# Fitting a minibinder to the ribonuclease P protein

A surface rich in arginine and lysine poses a chemical problem. Acidic side chains can pair with it, but water competes for every salt bridge, while nonpolar side chains contribute most when they fit closely enough to exclude water. The site considered here, on the ribonuclease P protein component from Bacteroidota, mixed basic residues with exposed nonpolar ones. No affinities were measured for these designs; all structures and outcomes are predictions.

Target sequence: MPDPAYDLPLTHRLKSRAAISLLFTEGKSLVQEPLRLVYRQQPAKGDVAYRIAFSVSKRNHPKATDRNRIKRLLREGFRLEQHQLQIPEGIHADIICLYQSKKPTTFNELKGKFHLALERLSKELERGL

Starting 63-residue minibinder: MNELFKKVREAIRKYAGDDEDLFDILDTFQDMWQEFKDSDSPDKEDEQLFKKAVEKFAKKIEQ

Predicted complex (target, then binder):
Amino acid sequence: MPDPAYDLPLTHRLKSRAAISLLFTEGKSLVQEPLRLVYRQQPAKGDVAYRIAFSVSKRNHPKATDRNRIKRLLREGFRLEQHQLQIPEGIHADIICLYQSKKPTTFNELKGKFHLALERLSKELERGL
Amino acid sequence: MNELFKKVREAIRKYAGDDEDLFDILDTFQDMWQEFKDSDSPDKEDEQLFKKAVEKFAKKIEQ
Repeated sequence: MPDPAYDLPLTHRLKSRAAISLLFTEGKSLVQEPLRLVYRQQPAKGDVAYRIAFSVSKRNHPKATDRNRIKRLLREGFRLEQHQLQIPEGIHADIICLYQSKKPTTFNELKGKFHLALERLSKELERGL
Repeated sequence: MNELFKKVREAIRKYAGDDEDLFDILDTFQDMWQEFKDSDSPDKEDEQLFKKAVEKFAKKIEQ
């Protein structure tokens, strides 16, 4: 049975093709191995403070089932640690989270890494004001 | 689009060595493009937008 506290709401999913394109041309990177956060801040749009997408490299993980499992773990780890992401008033952040390790991972590892990564991202977004 | 991604990988090897971070970023963009094609049926404007983004990424590597 899905627990709403563990779901990433659809309004927080990054799907905009324009926003994704701008992330790859203008985004900044923050590395907290095995995670890389590619992010871009902009003036607030008035709905949600951030949108996020999750990616696992085909080069590092050729099997689609492995990539899908890791993506699920990324979403779960982020959901439980999303309170660590503090977005300053007046800005919106678009984020792509990449898993950059060739090694398998666990939920507990990713949860701990998201704790650190999101705390660091919050500080970077505050400085970008 | 596939030929453009292939050219950009060649550019990474030539101008940035085998930079694993650049390959991972490009692979992410390619995977997202493929997911859009498979599930959202992007139109010609969407394709041009992604193509321009990949071309801009490549220019930064070649600089």

The starting binder used its second and third helices. Its Phe29, Met32 and Phe36 gathered around target Ile20, while its acidic residues paired with target Arg17, Arg36, Lys58, Arg59 and Lys71. Each step made two replacements in the binder and was compared with the parent sequence, the best design up to that point.

## Step 1: Asp24Trp/Lys60Phe

Asp24Trp/Lys60Phe came out far behind the parent sequence in predicted binding. Binder Asp24 had formed a salt bridge with target Arg59 and a hydrogen bond to Gln100, and binder Lys60 had bonded to the backbone of target Thr25. The variant could not be placed reliably, so whether lost bonds or added bulk mattered more stayed unknown.

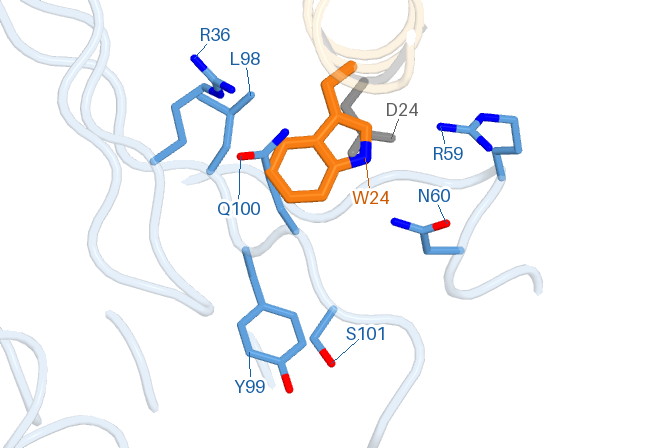
Asp24Trp laid onto the parent's pose near target Arg59, Leu98 and Gln100, with the old side chain gray, the new one orange and target residues blue. Throughout, dashed lines are the polar contacts of just the one model drawn; the description keeps to bonds found in a majority of the models.

## Step 2: Glu20Leu/Leu49Lys

With Glu20Leu/Leu49Lys, predicted affinity stayed about where it was. Binder Glu20 had made a backbone hydrogen bond to target Arg59, which leucine only grazed. Binder Leu49 had rested against target Arg17, Ala18 and Ser21, whereas lysine just brushed Ser21. New contacts, including binder Trp33 against target Arg17, may have offset the losses. The parent was kept.

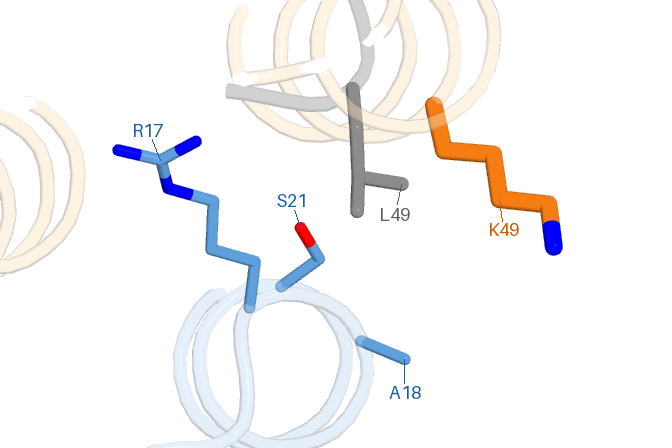
Leu49Lys beside target Arg17, Ala18 and Ser21.

## Step 3: Phe29Met/Phe36Ile

Against Phe29Met/Phe36Ile, the parent sequence remained the better predicted binder. Binder Phe29 had covered target Ile20 and Phe24, and binder Phe36 had lain against target Arg17 and Ile20. No dependable pose emerged, but removing both rings plausibly left Ile20 poorly covered.

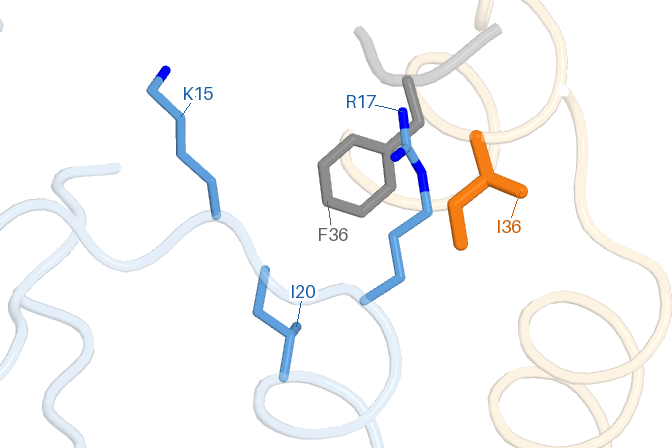
Phe36Ile near target Lys15, Arg17 and Ile20.

## Step 4: Phe23Lys/Ile25Val

In models of the complex, Phe23Lys/Ile25Val bound less favorably than the parent sequence, and its position was uncertain. Binder Phe23 had only skimmed target Arg59, and binder Ile25 had touched target Phe24. Lysine may have been repelled by the arginine, or valine may have been too short to reach the ring.

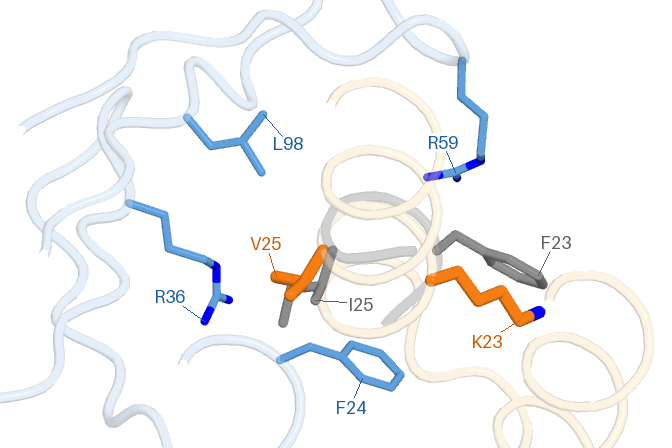
Phe23Lys and Ile25Val with target Phe24, Arg36, Arg59 and Leu98.

## Step 5: Phe29His/Leu49Phe

For Phe29His/Leu49Phe, the computed verdict was a large impairment, with no trustworthy pose. Histidine kept a ring at binder position 29, but a polar one, probably ill suited to target Ile20 and Phe24. Phenylalanine might also have crowded the spot Leu49 had occupied beside target Ala18 and Ser21.

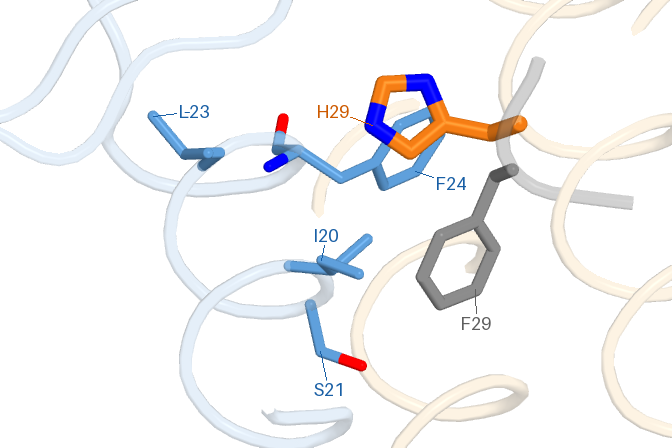
Phe29His facing target Ile20, Ser21 and Phe24.

## Step 6: Phe29Met/Lys56Arg

Phe29Met/Lys56Arg fell behind the parent sequence in predicted binding. Arginine preserved the charge of binder Lys56, which had leaned on target Thr25, while methionine offered target Ile20 and Phe24 less surface than a ring. Without a settled pose, neither replacement could be singled out.

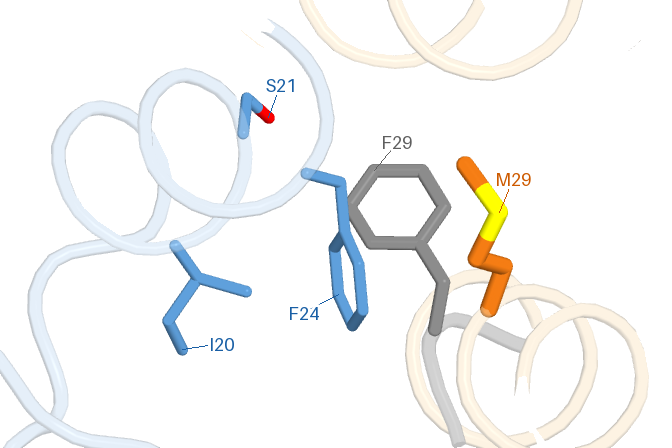
Phe29Met opposite target Ile20, Ser21 and Phe24.

## Step 7: Asp24Glu/Phe29Ile

With Asp24Glu/Phe29Ile, predicted affinity fell. Both replacements kept their chemical class but changed shape: glutamate lengthened the binder's reach toward target Arg59, and isoleucine put a branched chain where a flat ring had met target Phe24. The pose was unresolved, but conserving charge and hydrophobicity was apparently not enough.

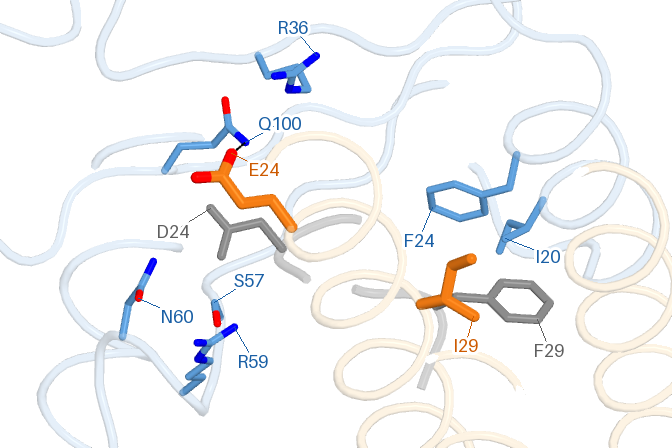
Asp24Glu and Phe29Ile with target Ile20, Phe24, Arg59 and Gln100.

## Step 8: Phe29Ala/Phe50Leu

The parent sequence was predicted to outperform Phe29Ala/Phe50Leu by a wide margin. Alanine removed nearly all the side chain that had met target Ile20 and Phe24, and leucine took away binder Phe50's ring beside target Arg17. A gap in the packing was a likely cause, though no reliable model showed it.

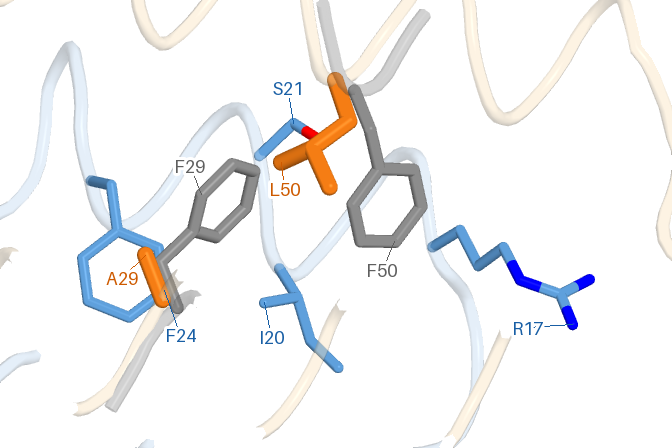
Phe29Ala and Phe50Leu near target Arg17, Ile20, Ser21 and Phe24.

## Step 9: Phe29Gln/Ala53Tyr

In the modelled complex, Phe29Gln/Ala53Tyr bound far less favorably than the parent sequence and found no convincing orientation. Glutamine brought a polar amide to the target's nonpolar patch. Binder Ala53 had sat against target Ser21, where tyrosine may have lacked room.

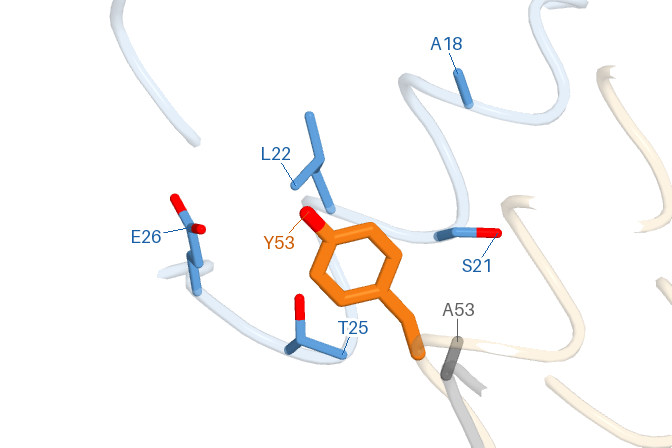
Ala53Tyr laid onto the parent's pose near target Ser21, Leu22 and Thr25.

## Step 10: Asp24Thr/Phe36Glu

The predicted verdict for Asp24Thr/Phe36Glu was impairment. Threonine could not keep the salt bridge to target Arg59. Glutamate could in principle have paired with target Arg17, but it gave up the ring that had also covered target Ile20. Any new pairing went unconfirmed, as the pose was unreliable.

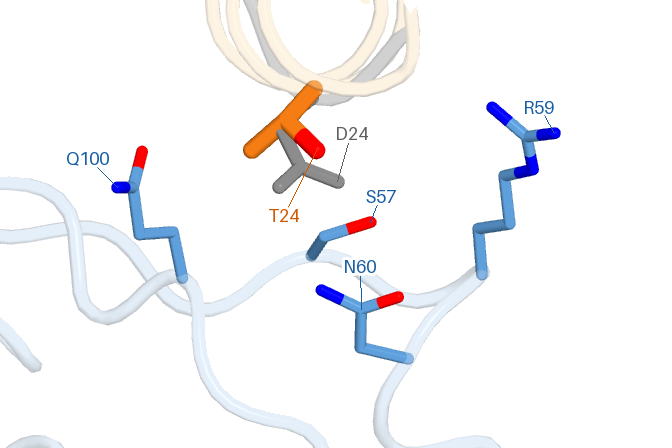
Asp24Thr near target Ser57, Arg59, Asn60 and Gln100.

## Step 11: Phe36Asp/Phe57His

Phe36Asp/Phe57His finished far behind the parent sequence in predicted binding, without a credible pose. Binder Phe57 had scarcely reached target Phe24, though it may have supported the binder's own fold. Aspartate, like glutamate before it, probably made a poor substitute for a ring against target Arg17 and Ile20.

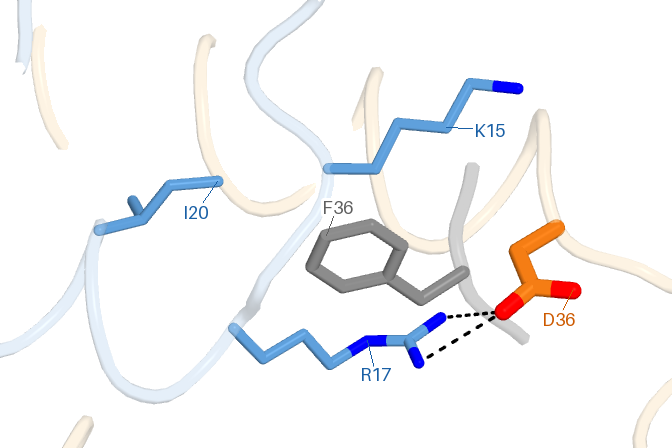
Phe36Asp beside target Lys15, Arg17 and Ile20.

## Step 12: Phe29Met/Phe50Glu

Phe29Met/Phe50Glu lowered the predicted affinity and left the placement in doubt. The binder lost one ring that had faced target Ile20 and Phe24 and another that had touched target Arg17. Offering that arginine an acid again seemed not to repay the lost packing.

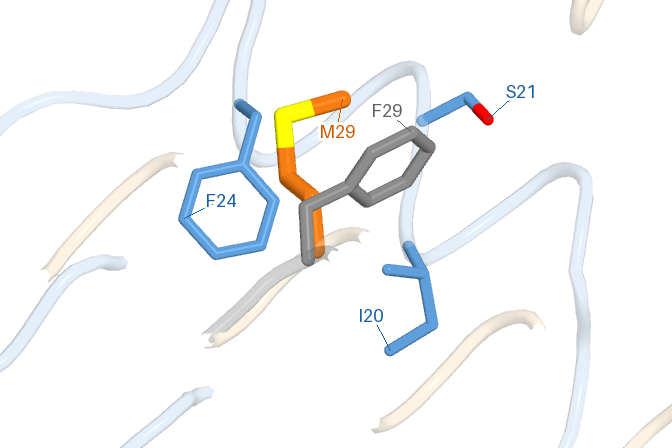
Phe29Met with target Ile20, Ser21 and Phe24.

## Step 13: Asp27Tyr/Glu35Asp

Compared with Asp27Tyr/Glu35Asp, the parent sequence was expected to be the better binder. Tyrosine removed binder Asp27's salt bridge with target Arg59, and aspartate shortened the side chain that had paired with target Lys71. Both ion pairs may have suffered, but the model was too uncertain to tell.

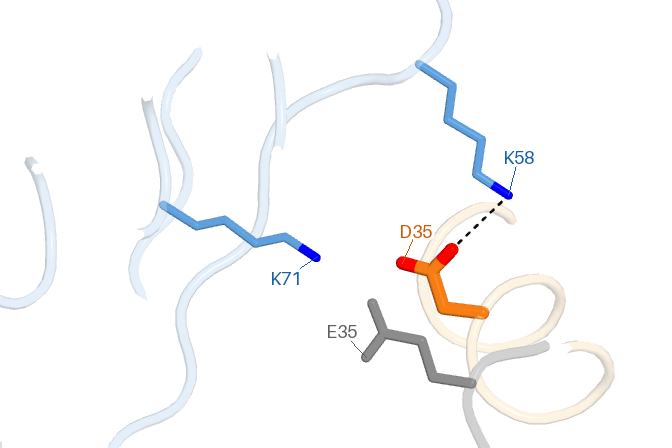
Glu35Asp near target Lys58 and Lys71.

## Step 14: Asp24Ser/Ala53Val

Asp24Ser/Ala53Val was modelled to bind less favorably than the parent sequence, with no firm pose. Serine offered target Arg59 and Gln100 neither charge nor much surface. Valine added bulk against target Ser21 and suits a helix less well than alanine. Either could have been responsible.

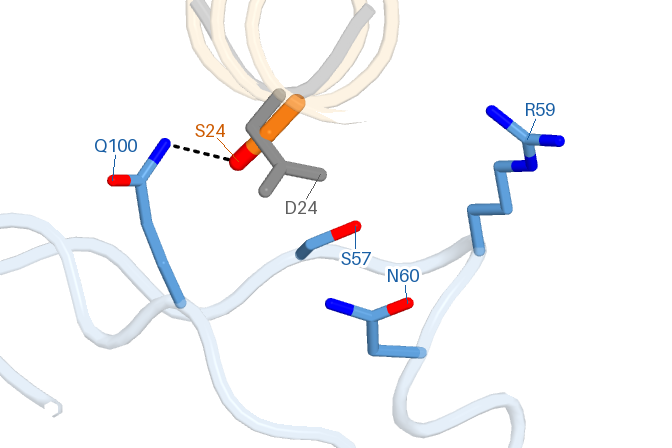
Asp24Ser beside target Ser57, Arg59, Asn60 and Gln100.

## Step 15: Phe29Met/Met32Phe

For Phe29Met/Met32Phe, the computed verdict was a large improvement, and it became the parent sequence. Binder Met29 kept contact with target Phe24 but released Ile20. Binder Phe32 retained methionine's contacts with target Ile20 and Ile96 and added Phe24. Elsewhere, binder Ser39 and Ser41 gained hydrogen bonds to target Arg17, while the salt bridges from binder Glu35 and Asp40 disappeared.

Phe29Met had appeared in three losing pairs, so its partner seemed to matter. Moving the ring one helical turn probably filled the patch better, although neither replacement was tested alone.

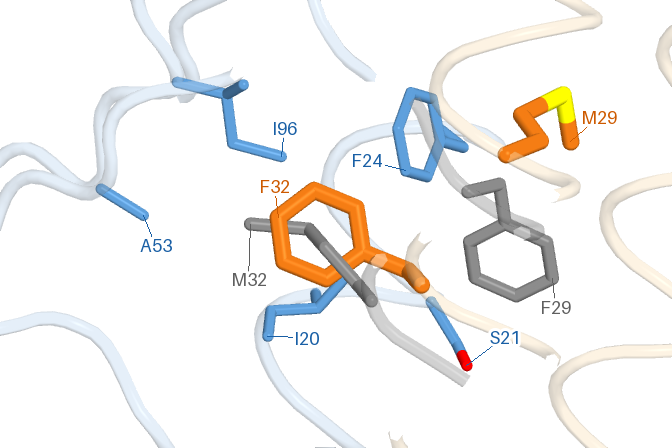
Phe29Met and Met32Phe against target Ile20, Phe24 and Ile96.

## Step 16: Asp24Asn/Phe36Trp

Asp24Asn/Phe36Trp came out ahead of the parent sequence in predicted binding and was carried forward. Binder Asn24 exchanged the salt bridge with target Arg59 for a hydrogen bond, kept a bond to Asn60, and still lay against Gln100 without bonding to it. Binder Trp36 met target Arg17 and Ile20 as phenylalanine had, and its broader ring may have covered them better. Binder Asp31 also regained packing on target Lys58. The gain belonged to the pair, but a charge at position 24 appeared dispensable.

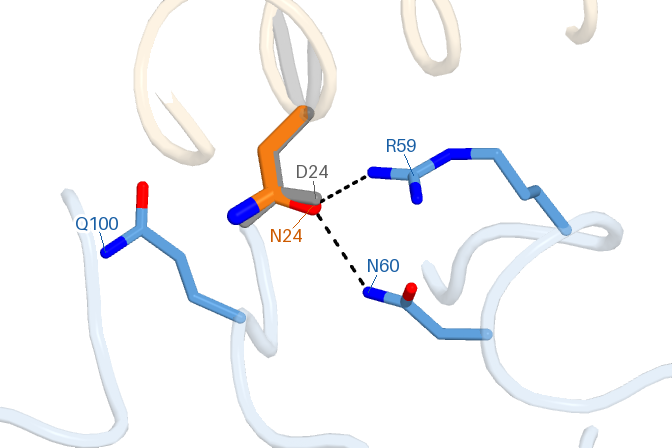
Asp24Asn with target Arg59, Asn60 and Gln100.

## Step 17: Asn24Tyr/Phe32Leu

With Asn24Tyr/Phe32Leu, predicted affinity held roughly steady, so the parent stayed. Binder Tyr24 gave up the bonds to target Arg59 and Asn60, lay against Gln100 and Ser101, and bonded to the Ser101 backbone. Binder Leu32 touched only target Phe24, whereas phenylalanine had also reached Ile20, Ala53 and Ile96. A gain at one position may have cancelled a loss at the other.

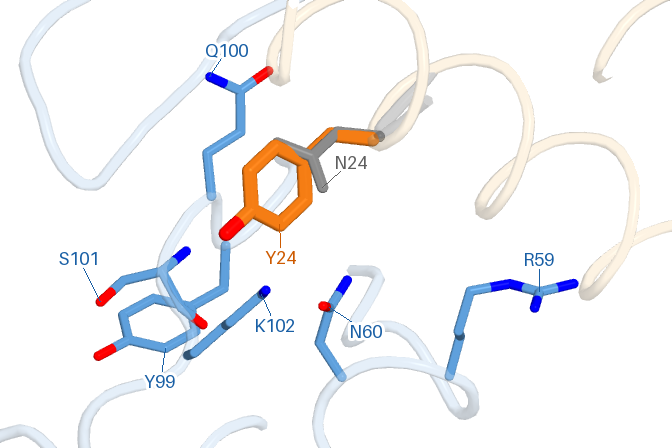
Asn24Tyr near target Arg59, Gln100 and Ser101.

## Step 18: Asn24Phe/Phe32Ile

Asn24Phe/Phe32Ile was predicted to outperform the parent sequence and replaced it. Binder Phe24 traded asparagine's hydrogen bonds for packing against target Ser57, Leu98, Tyr99 and Gln100. Binder Ile32 lost target Ala53 and Ile96 but, unlike leucine, held both Ile20 and Phe24. Binder Asp21 also recovered a hydrogen bond to target Gln100.

Lacking tyrosine's hydroxyl, the ring at position 24 perhaps settled more readily beside target Leu98. Tryptophan there had accompanied a large predicted loss, but with another partner and parent, so size may not have been the cause.

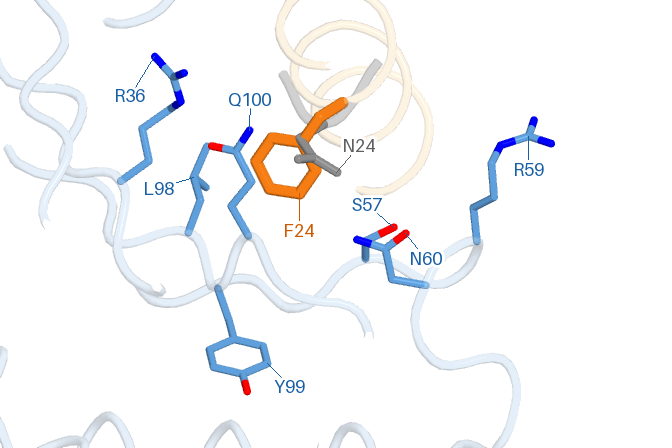
Asn24Phe among target Ser57, Leu98, Tyr99 and Gln100.

## The resulting design

The best design overall carried Asp24Phe/Phe29Met/Met32Ile/Phe36Trp. It was predicted to bind far better than the starting binder, with a confidently modelled interface.

Final sequence: MNELFKKVREAIRKYAGDDEDLFFILDTMQDIWQEWKDSDSPDKEDEQLFKKAVEKFAKKIEQ

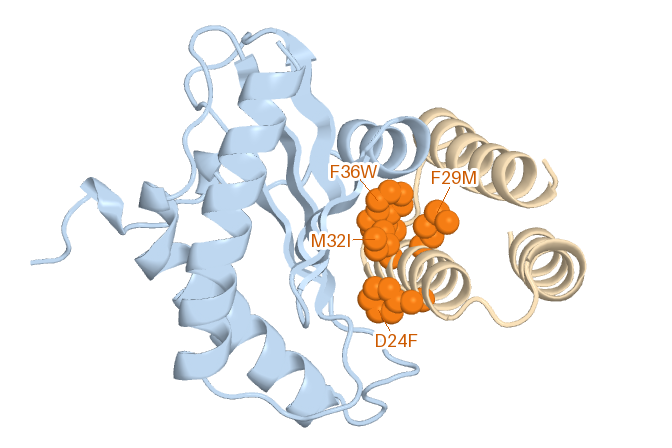
The final complex, with the target pale blue, the binder pale orange and the side chains that differ from the start as orange spheres.

## What the target wanted from a binder

The predictions favored a nonpolar stripe along the binder's second helix. Position 36 did best with a large aromatic against target Arg17 and Ile20. Positions 29 and 32 worked together over target Ile20 and Phe24, with methionine at 29 accompanied by phenylalanine or isoleucine at 32. At position 24, phenylalanine against target Leu98 and its neighbors served in place of a salt bridge.

Around this stripe, the favored design kept binder Asp21 and Asp27 paired with target Arg36 and Arg59, Asp31 at target Lys58, and a small Ala53 facing target Phe24 and Thr25. Binder Arg9 remained close to target Arg59, a possible repulsion that was never tested.

The predictions disfavored pairs containing polar or tiny residues at 29, acids or isoleucine at 36, replacements of Phe50, or extra bulk at 53. Because every replacement came with a partner, these preferences were inferences, but together they favored close nonpolar packing over adding an acid wherever the target showed a positive charge.